Mutating a nanobody against a VOC domain-containing protein

The target is a VOC domain-containing protein, or possibly one domain of it. Its binding site is built mainly from beta strands, with nearby loops and part of a helix, and mixes hydrophobic side chains with charged ones.

Target sequence: MTGFADHRRIATITLVVADYDEAIAWYVGKLGFVLCDDIELGDGKRWVTVTPAVGQGPRLLLAEALDDVQKSRVGDQTGGRVVLFLETDDFARDHATMLENGVEFHETPRHEPYGTVAVFADLYGNLWDLIEPKR

The binder is a nanobody (VHH) of 121 residues, whose variable loops are called CDR1, CDR2 and CDR3.

Starting sequence: QVQLVESGGGLVQAGGSLRLSCAASGYDIDGASFGWFRQAPGKEREGVAAMTALEVKTLYADSVKGRFTISRDKGKNTVYLQMDSLKPEDTATYYCAAQEPSTKPNGRYHWGQGTQVTVSS

Folding the sequences together gives this model.
């Protein structure tokens, strides 16, 4: 019988990007994420992570595409499905701020039994849900 | 304000070891990322080792993998670089750097003043 430790968590989720600096500017500037790491490796690689809130949940690793396969995934990481869900405690506040910042929403807000939700796109066209769960 | 002070540099024979320390003060920098960088005369500064925020990952330049180890003592707010099997080409000024989490896209490194490491053949 094998078992996994109870203390496991998803710590980092990779998003393939076209350029480190443009992706940082968008996620920090448009979504209000916090830049946690921007570490230049000795071989020219950068380790770049952002998160909505330091110390909570996973971090998004912004990984610059290096070859044609990786480049083909920029903006198309999940084949047109929502890639990630951004939970908020106040949908109206964050939705309004994101619209003011120029974030592209693909629908008007929906009021579902599980919460208020709307799909938005990042700078590359990757789809996200903004969601306020029903309490 | 974050202030970083490196120590532990010196002259050592090839094959020897040194341990560099970087004492941080000013803030409780839990959650900051740290790096060690070096610059030899006439060369551009290059990254040597790094520890990501919350110590999720340590990263090393290929030239030092297996020989150098970065670590942190949270209780002393200090970062270390253990350097083993030193080579003459490791001779450089070594700098500690820290990056706090930032709400701005142009995050800021805080730099120490550097410590000299000289490896004689």
């Amino acid at each position: 019988m094998t078992g996994f430790a109870d203390h496991r968590r998803i710590a980092t989720i990779t998003l393939v990007v076209a350029d480190y600096d443009e992706a940082i500017a968008w996620y920090v500037g448009k979504l209000g994420f916090v830049l946690c790491d921007d570490i230049e490796l000795g071989d020219g690689k950068r380790w770049v992570t952002v998160t909505p809130a330091v110390g909570q949940g996973p971090r998004l690793l912004l990984a610059e595409a290096l070859d044609d396969v990786q480049k083909s995934r920029v903006g198309d990481q999940t084949g047109g499905r929502v890639v990630l869900f951004l939970e908020t405690d106040d949908f109206a506040r964050d939705h309004a701020t994101m619209l003011e910042n120029g974030v592209e929403f693909h629908e008007t807000p929906r009021h579902e039994p599980y919460g208020t939700v709307a799909v938005f796109a990042d700078l590359y066209g990757n789809l996200w849900d903004l969601i306020e769960p029903k309490r | 304000q974050v202030q970083l002070v490196e120590s532990g540099g010196g002259l050592v024979q090839a094959g020897g070891s040194l341990r560099l320390s970087c004492a941080a003060s000013g803030y409780d920098i839990d959650g900051a990322s740290f790096g060690w960088f070096r610059q030899a005369p006439g060369k551009e500064r290059e990254g040597v080792a790094a520890m990501t925020a919350l110590e999720v990952k340590t990263l090393y330049a290929d030239s030092v993998k297996g020989r150098f180890t970065i670590s942190r003592d949270k209780g002393k707010n200090t970062v270390y670089l253990q350097m083993d099997s030193l080579k003459p080409e490791d001779t450089a000024t070594y700098y500690c750097a820290a990056q706090e989490p930032s709400t701005k896209p142009n995050g800021r490194y805080h730099w120490g003043q550097g410590t000299q490491v000289t490896v004689s053949s």

Residues are numbered sequentially along each chain, not by an antibody scheme. All structures here are computer models, and all binding effects are predicted from them rather than measured. Each mutant is made from the best design so far and compared with it.

1. The predicted effect of G31L, E55D and P101I together is stronger binding. In CDR3, P101 meets only the target's V54, whereas the larger, hydrophobic isoleucine also reaches C36. In CDR2, E55 has no steady contact, but the shorter aspartate forms a salt bridge with the target's R59, despite lying near the like-charged D37. Position 31, in CDR1, has no steady contact before or after. The new packing and charge pairing are plausible reasons, though no single mutation can take the credit. All three are carried forward.

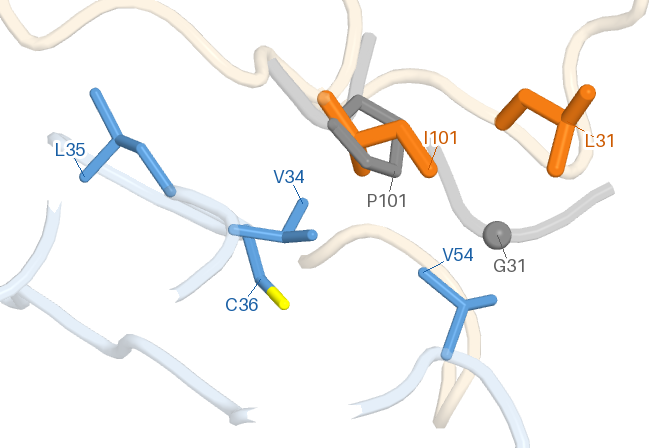
P101I and G31L with the target's V34, L35, C36 and V54; in the close-ups, old side chains are gray, new ones orange and target residues blue. Here and below, any dashes link polar atoms that lie close in one sampled model; the text counts only contacts that most of the models share.

2. Between the best design so far and its T52V mutant, the predicted better binder is the former, by a wide margin. T52, in CDR2, rests against the target's D37, while valine lies against W47 instead. The two side chains are similar in shape, but valine has a methyl in place of the hydroxyl and may be a poorer neighbor for an acid. The binder's D62 also ends up near the target's like-charged D43. T52 stays.

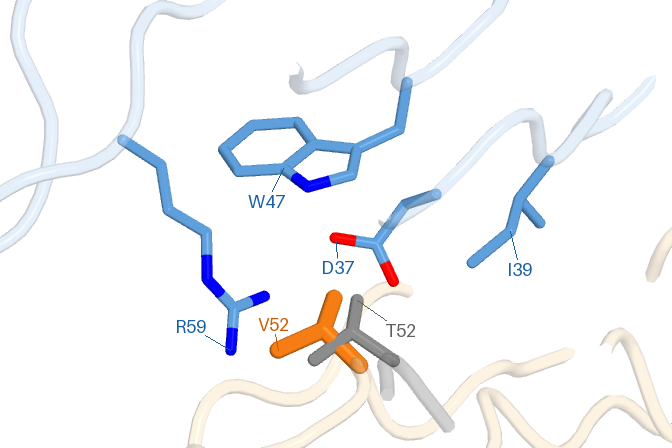
T52V with the target's D37, I39, W47 and R59.

3. For S33W, A53F and T103M combined, the prediction is looser binding. In CDR1, tryptophan keeps serine's contact with the target's I39 and adds D37, and in CDR3, methionine settles against V34, which threonine only grazes. In CDR2, however, A53's backbone hydrogen bonds to the target's D37 and R59 vanish with phenylalanine. Bulky rings may disrupt a close fit here, but the three effects cannot be separated. None is kept.

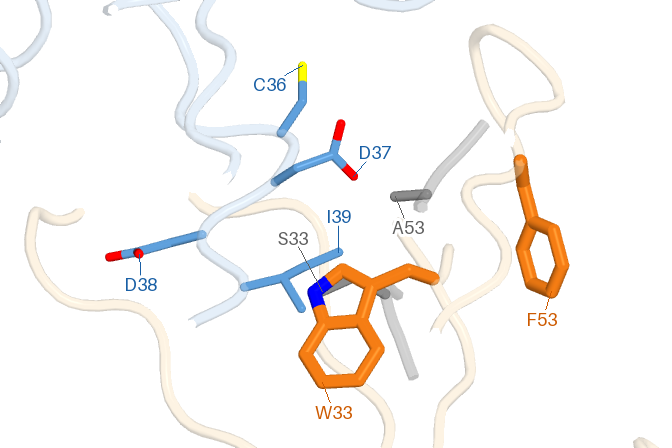
S33W and A53F with the target's C36, D37, D38 and I39.

4. If G107M goes ahead, the mutant is expected to outperform the best design so far. G107, in CDR3, only brushes the target's L35. Methionine's long, flexible side chain lies along L35, C36, D37 and D38, probably covering strand surface that glycine leaves open. This seems to outweigh the loss of P105's contacts with the target's I24 and A25, and of Y109's hydrogen bond to the target's D38 backbone. G107M is carried forward.

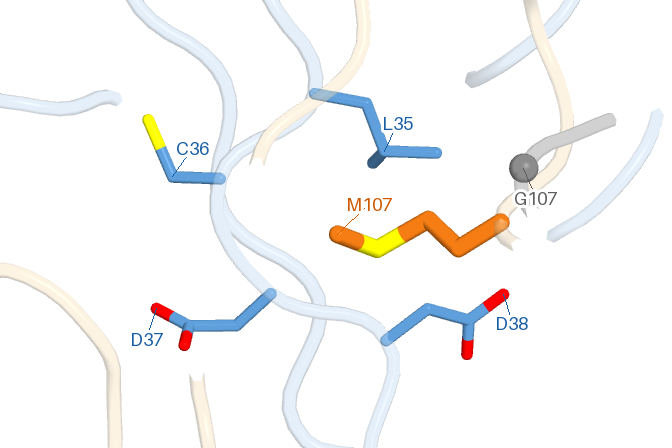
G107M with the target's L35, C36, D37 and D38.

5. L31D is expected to weaken the complex. L31, in CDR1, now lightly touches the target's V54, and aspartate makes no steady contact. A charge may be unwelcome near that hydrophobic residue, but so small a change in contacts explains little. L31 stays.

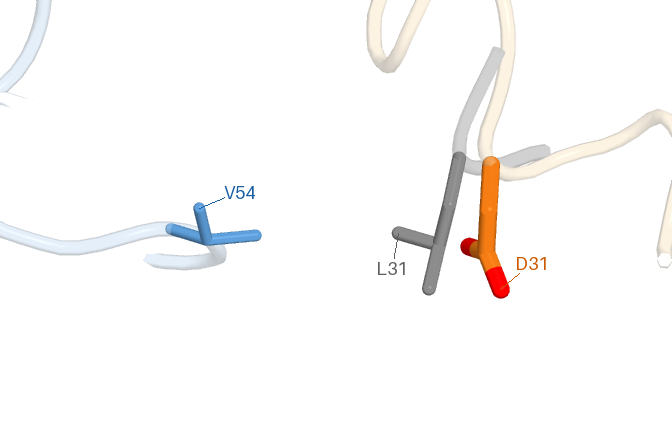
L31D with the target's V54.

6. With A53R in place, the binder is predicted to underperform the best design so far. Arginine gains a hydrogen bond to the target's C36 backbone, but alanine's backbone bonds to D37 and R59 are lost, and new hydrogen bonds elsewhere do not appear to compensate. Phenylalanine loses the same bonds, which suggests that this CDR2 position needs a small side chain to keep its backbone close to the target. A53 stays.

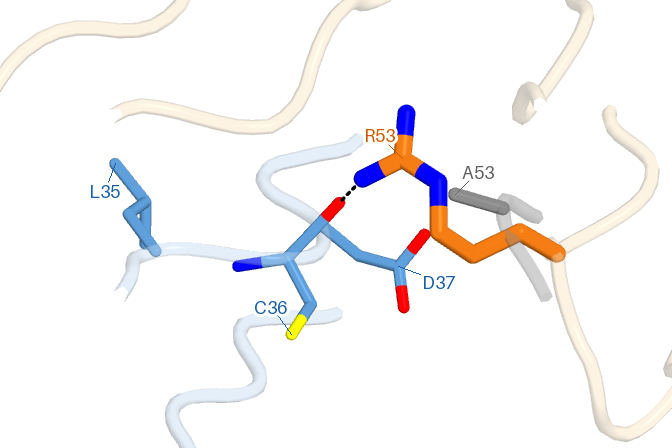
A53R with the target's L35, C36 and D37.

7. The expected effect of T103R is that binding gets stronger. T103, in CDR3, only skims the target's V28 and V34, while arginine rests against V34. No salt bridge appears, so the benefit may come from the hydrocarbon part of arginine, which can cover a valine while the charged tip stays in water. T103R is carried forward.

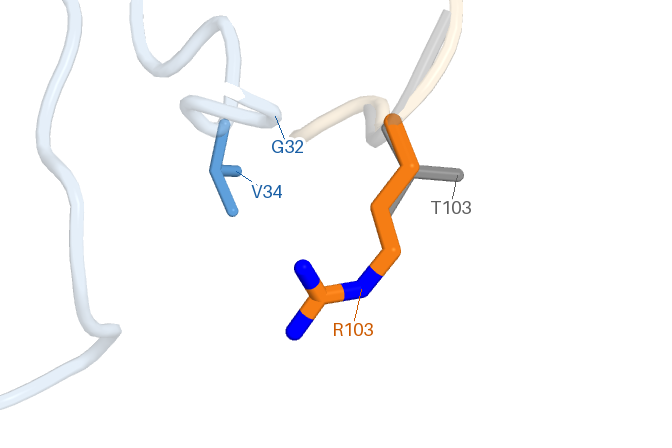
T103R with the target's G32 and V34.

8. Of the best design so far and a mutant with L59F, I101N and Y109K, the former is predicted to bind far better. In CDR2, phenylalanine keeps leucine's contacts with the target's I39 and W47 and adds L41. Position 109, in CDR3, remains marginal. N101 keeps the target's V34 and V54 but loses C36, and the binder's L54 slips off C36 and R59. A polar amide in a hydrophobic patch is a plausible culprit, though it is not tested alone. All three are dropped.

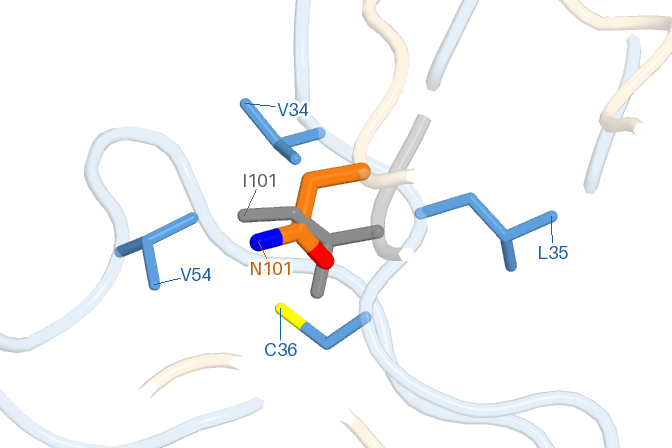
I101N with the target's V34, L35, C36 and V54.

9. S102T yields a binder that is predicted to be on par with the best design so far. S102, in CDR3, forms a backbone-to-backbone hydrogen bond with the target's L35. Threonine preserves it and adds some packing against L35. The extra methyl seems to fit without offering a clear advantage, so S102 stays.

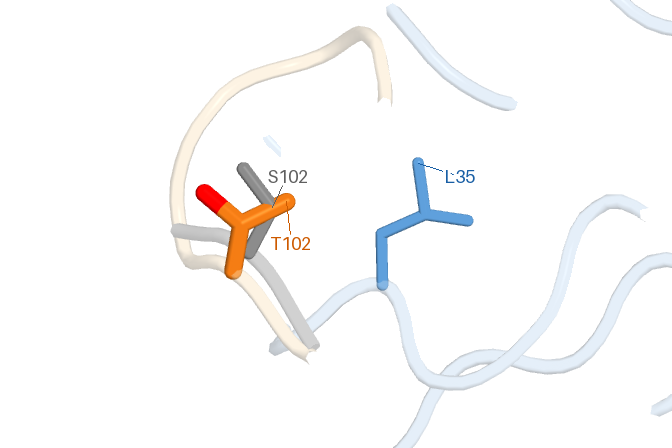
S102T with the target's L35.

10. If P105V is made, the best design so far is expected to remain much the better binder. In that design, P105 of CDR3 again lies against the target's helix at I24, A25 and V28. Valine holds the last two but misses I24. Since valine is also hydrophobic, the large penalty may reflect the loss of proline's ring, which both fits the helix and restrains the loop. P105 stays.

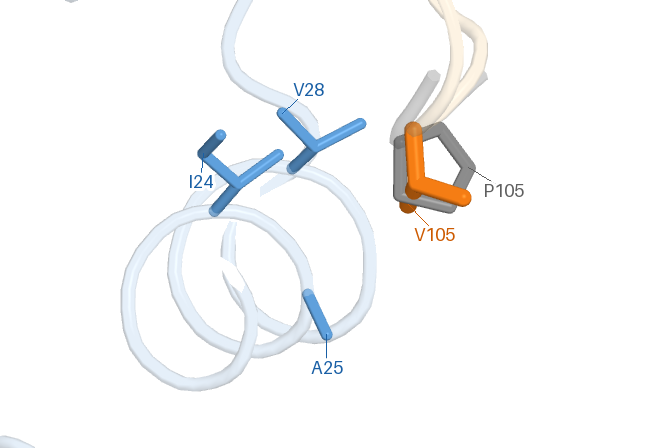
P105V with the target's I24, A25 and V28.

11. Y109R is expected to leave the strength of the complex about unchanged. Y109, in CDR3, makes only glancing contact with the target's D38, I39 and E40, and arginine just grazes D38. Although acids lie nearby, no salt bridge forms: opposite charges need suitable geometry to pair. Y109 stays.

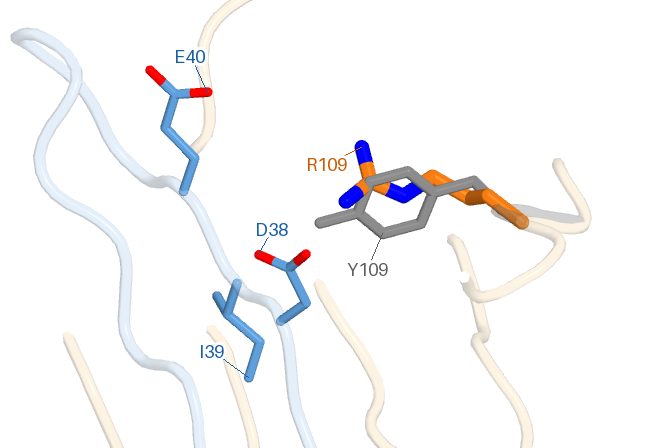
Y109R with the target's D38, I39 and E40.

12. With I101P, S102T and M107P in place, the binder is predicted to fall short of the best design so far. Proline at 101 retains the target's V54 but gives up V34 and C36, and proline at 107 retains D38 but gives up L35, C36 and D37. T102 keeps the backbone bond to L35. Because S102T alone is about neutral, the prolines probably account for the loss, by leaving strand surface uncovered or constraining CDR3 differently. None is kept.

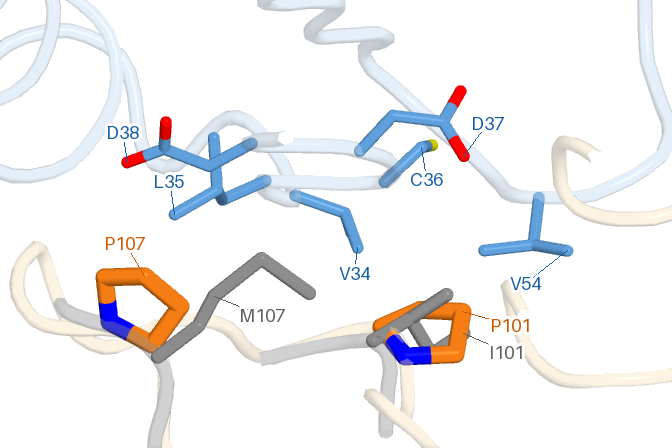
I101P and M107P with the target's V34, L35, C36, D37, D38 and V54.

13. The predicted effect of L54N, S102K and Y109F together is much weaker binding. L54, in CDR2, sits against the target's C36 and R59, whereas the polar asparagine scarcely reaches R59, and the neighboring D55 loses its salt bridge to that arginine. K102 keeps the backbone bond to the target's L35, and F109 has no steady contact. The loosened CDR2 could explain the result, but the long lysine may also contribute. All three are dropped.

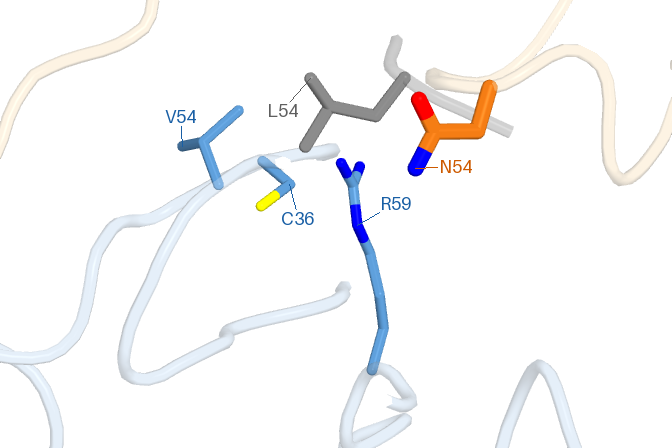
L54N with the target's C36, V54 and R59.

14. Between the best design so far and its N106R mutant, neither is predicted to be the better binder. Both asparagine and arginine at this CDR3 position only brush the target's L35. The side chain probably faces mostly into solvent, where added length and charge matter little. N106 stays.

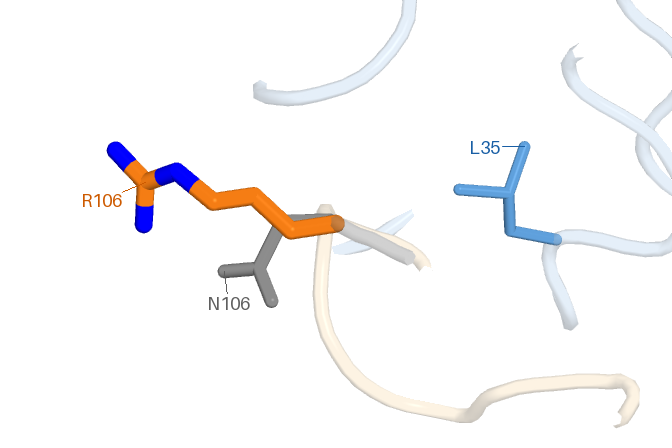
N106R with the target's L35.

15. For P105E, the prediction is far looser binding. Like valine, glutamate keeps the target's A25 and V28 but loses I24, and the binder's L54 also leaves the target's C36. A charge is a poor match for this hydrophobic helix surface, but the large penalty with both replacements points to the missing proline ring as the shared cause. P105 stays.

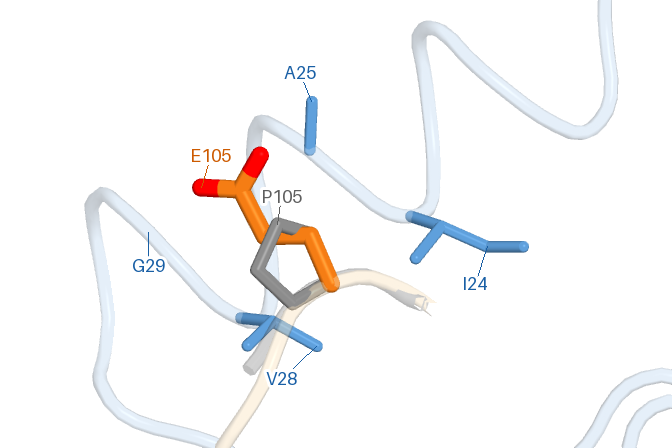
P105E with the target's I24, A25, V28 and G29.

16. If S102M goes ahead, the best design so far is expected to bind much better than the mutant. The backbone bond to the target's L35 survives, and methionine adds no packing of its own, so the contacts do not explain the drop. With threonine tolerated and lysine part of a mutant predicted to be much weaker, one inference is that this position suits only short side chains. S102 stays.

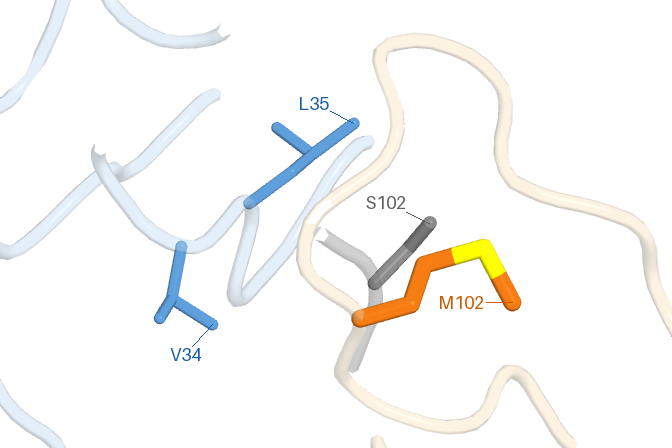
S102M with the target's V34 and L35.

17. S33T, T52S and D55K together are expected to weaken the complex greatly. T33 keeps serine's contact with the target's I39 and adds a hydrogen bond to D37. S52 only skims D37, where threonine sits firmly, so a hydroxyl alone may not suffice. K55 loses the salt bridge to the target's R59 and finds no steady partner. Reversing a charge beside arginine is a likely cost, though its share is unknown. None is kept.

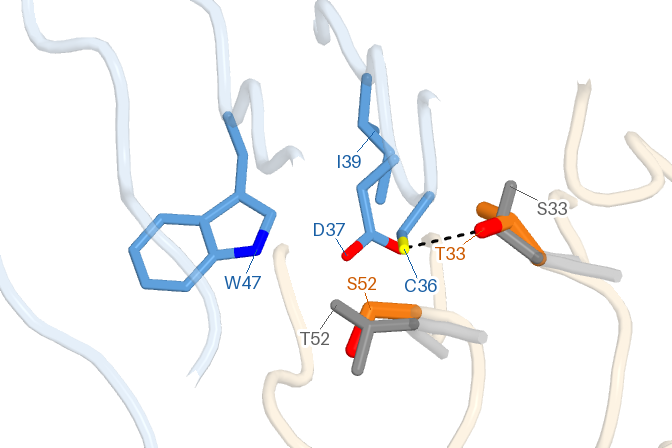
S33T and T52S with the target's C36, D37, I39 and W47.

The best design overall is mutant 7, which carries G31L, E55D, P101I, T103R and G107M. It is predicted to bind far better than the starting nanobody, and its interface is modelled with confidence.

Final sequence: QVQLVESGGGLVQAGGSLRLSCAASGYDIDLASFGWFRQAPGKEREGVAAMTALDVKTLYADSVKGRFTISRDKGKNTVYLQMDSLKPEDTATYYCAAQEISRKPNMRYHWGQGTQVTVSS

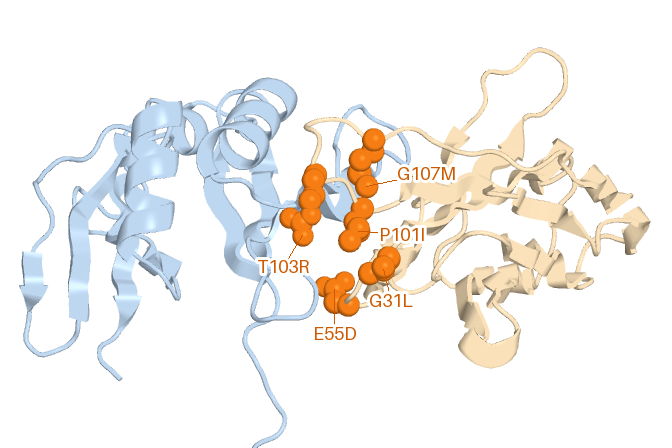
The final complex, with the target pale blue, the binder pale orange and the side chains that differ from the start shown as orange spheres.

The predictions favor a binder that covers the target's strand from V34 to I39. In CDR3, that means a sizeable hydrophobic side chain at 101 for the target's V34, C36 and V54, a long one such as methionine at 107 for L35 through D38, and arginine at 103 lying over V34. Position 102 should be short, serine or threonine, with its backbone bonded to the target's L35. Proline is strongly favored at 105, against the target's helix.

In CDR2, the predictions favor threonine at 52 beside the target's D37, and a small residue at 53 whose backbone can bond to D37 and R59. Leucine at 54 and aspartate at 55, both against the target's R59, also appear useful, although that evidence comes from combined mutations. Positions 106 and 109 accept arginine with no predicted gain. The changes to avoid are bulk at 53 or 102, valine at 52, aspartate at 31 and replacement of P105, and, less certainly, polar residues at 54 or 101, prolines at 101 and 107, and a positive charge at 55.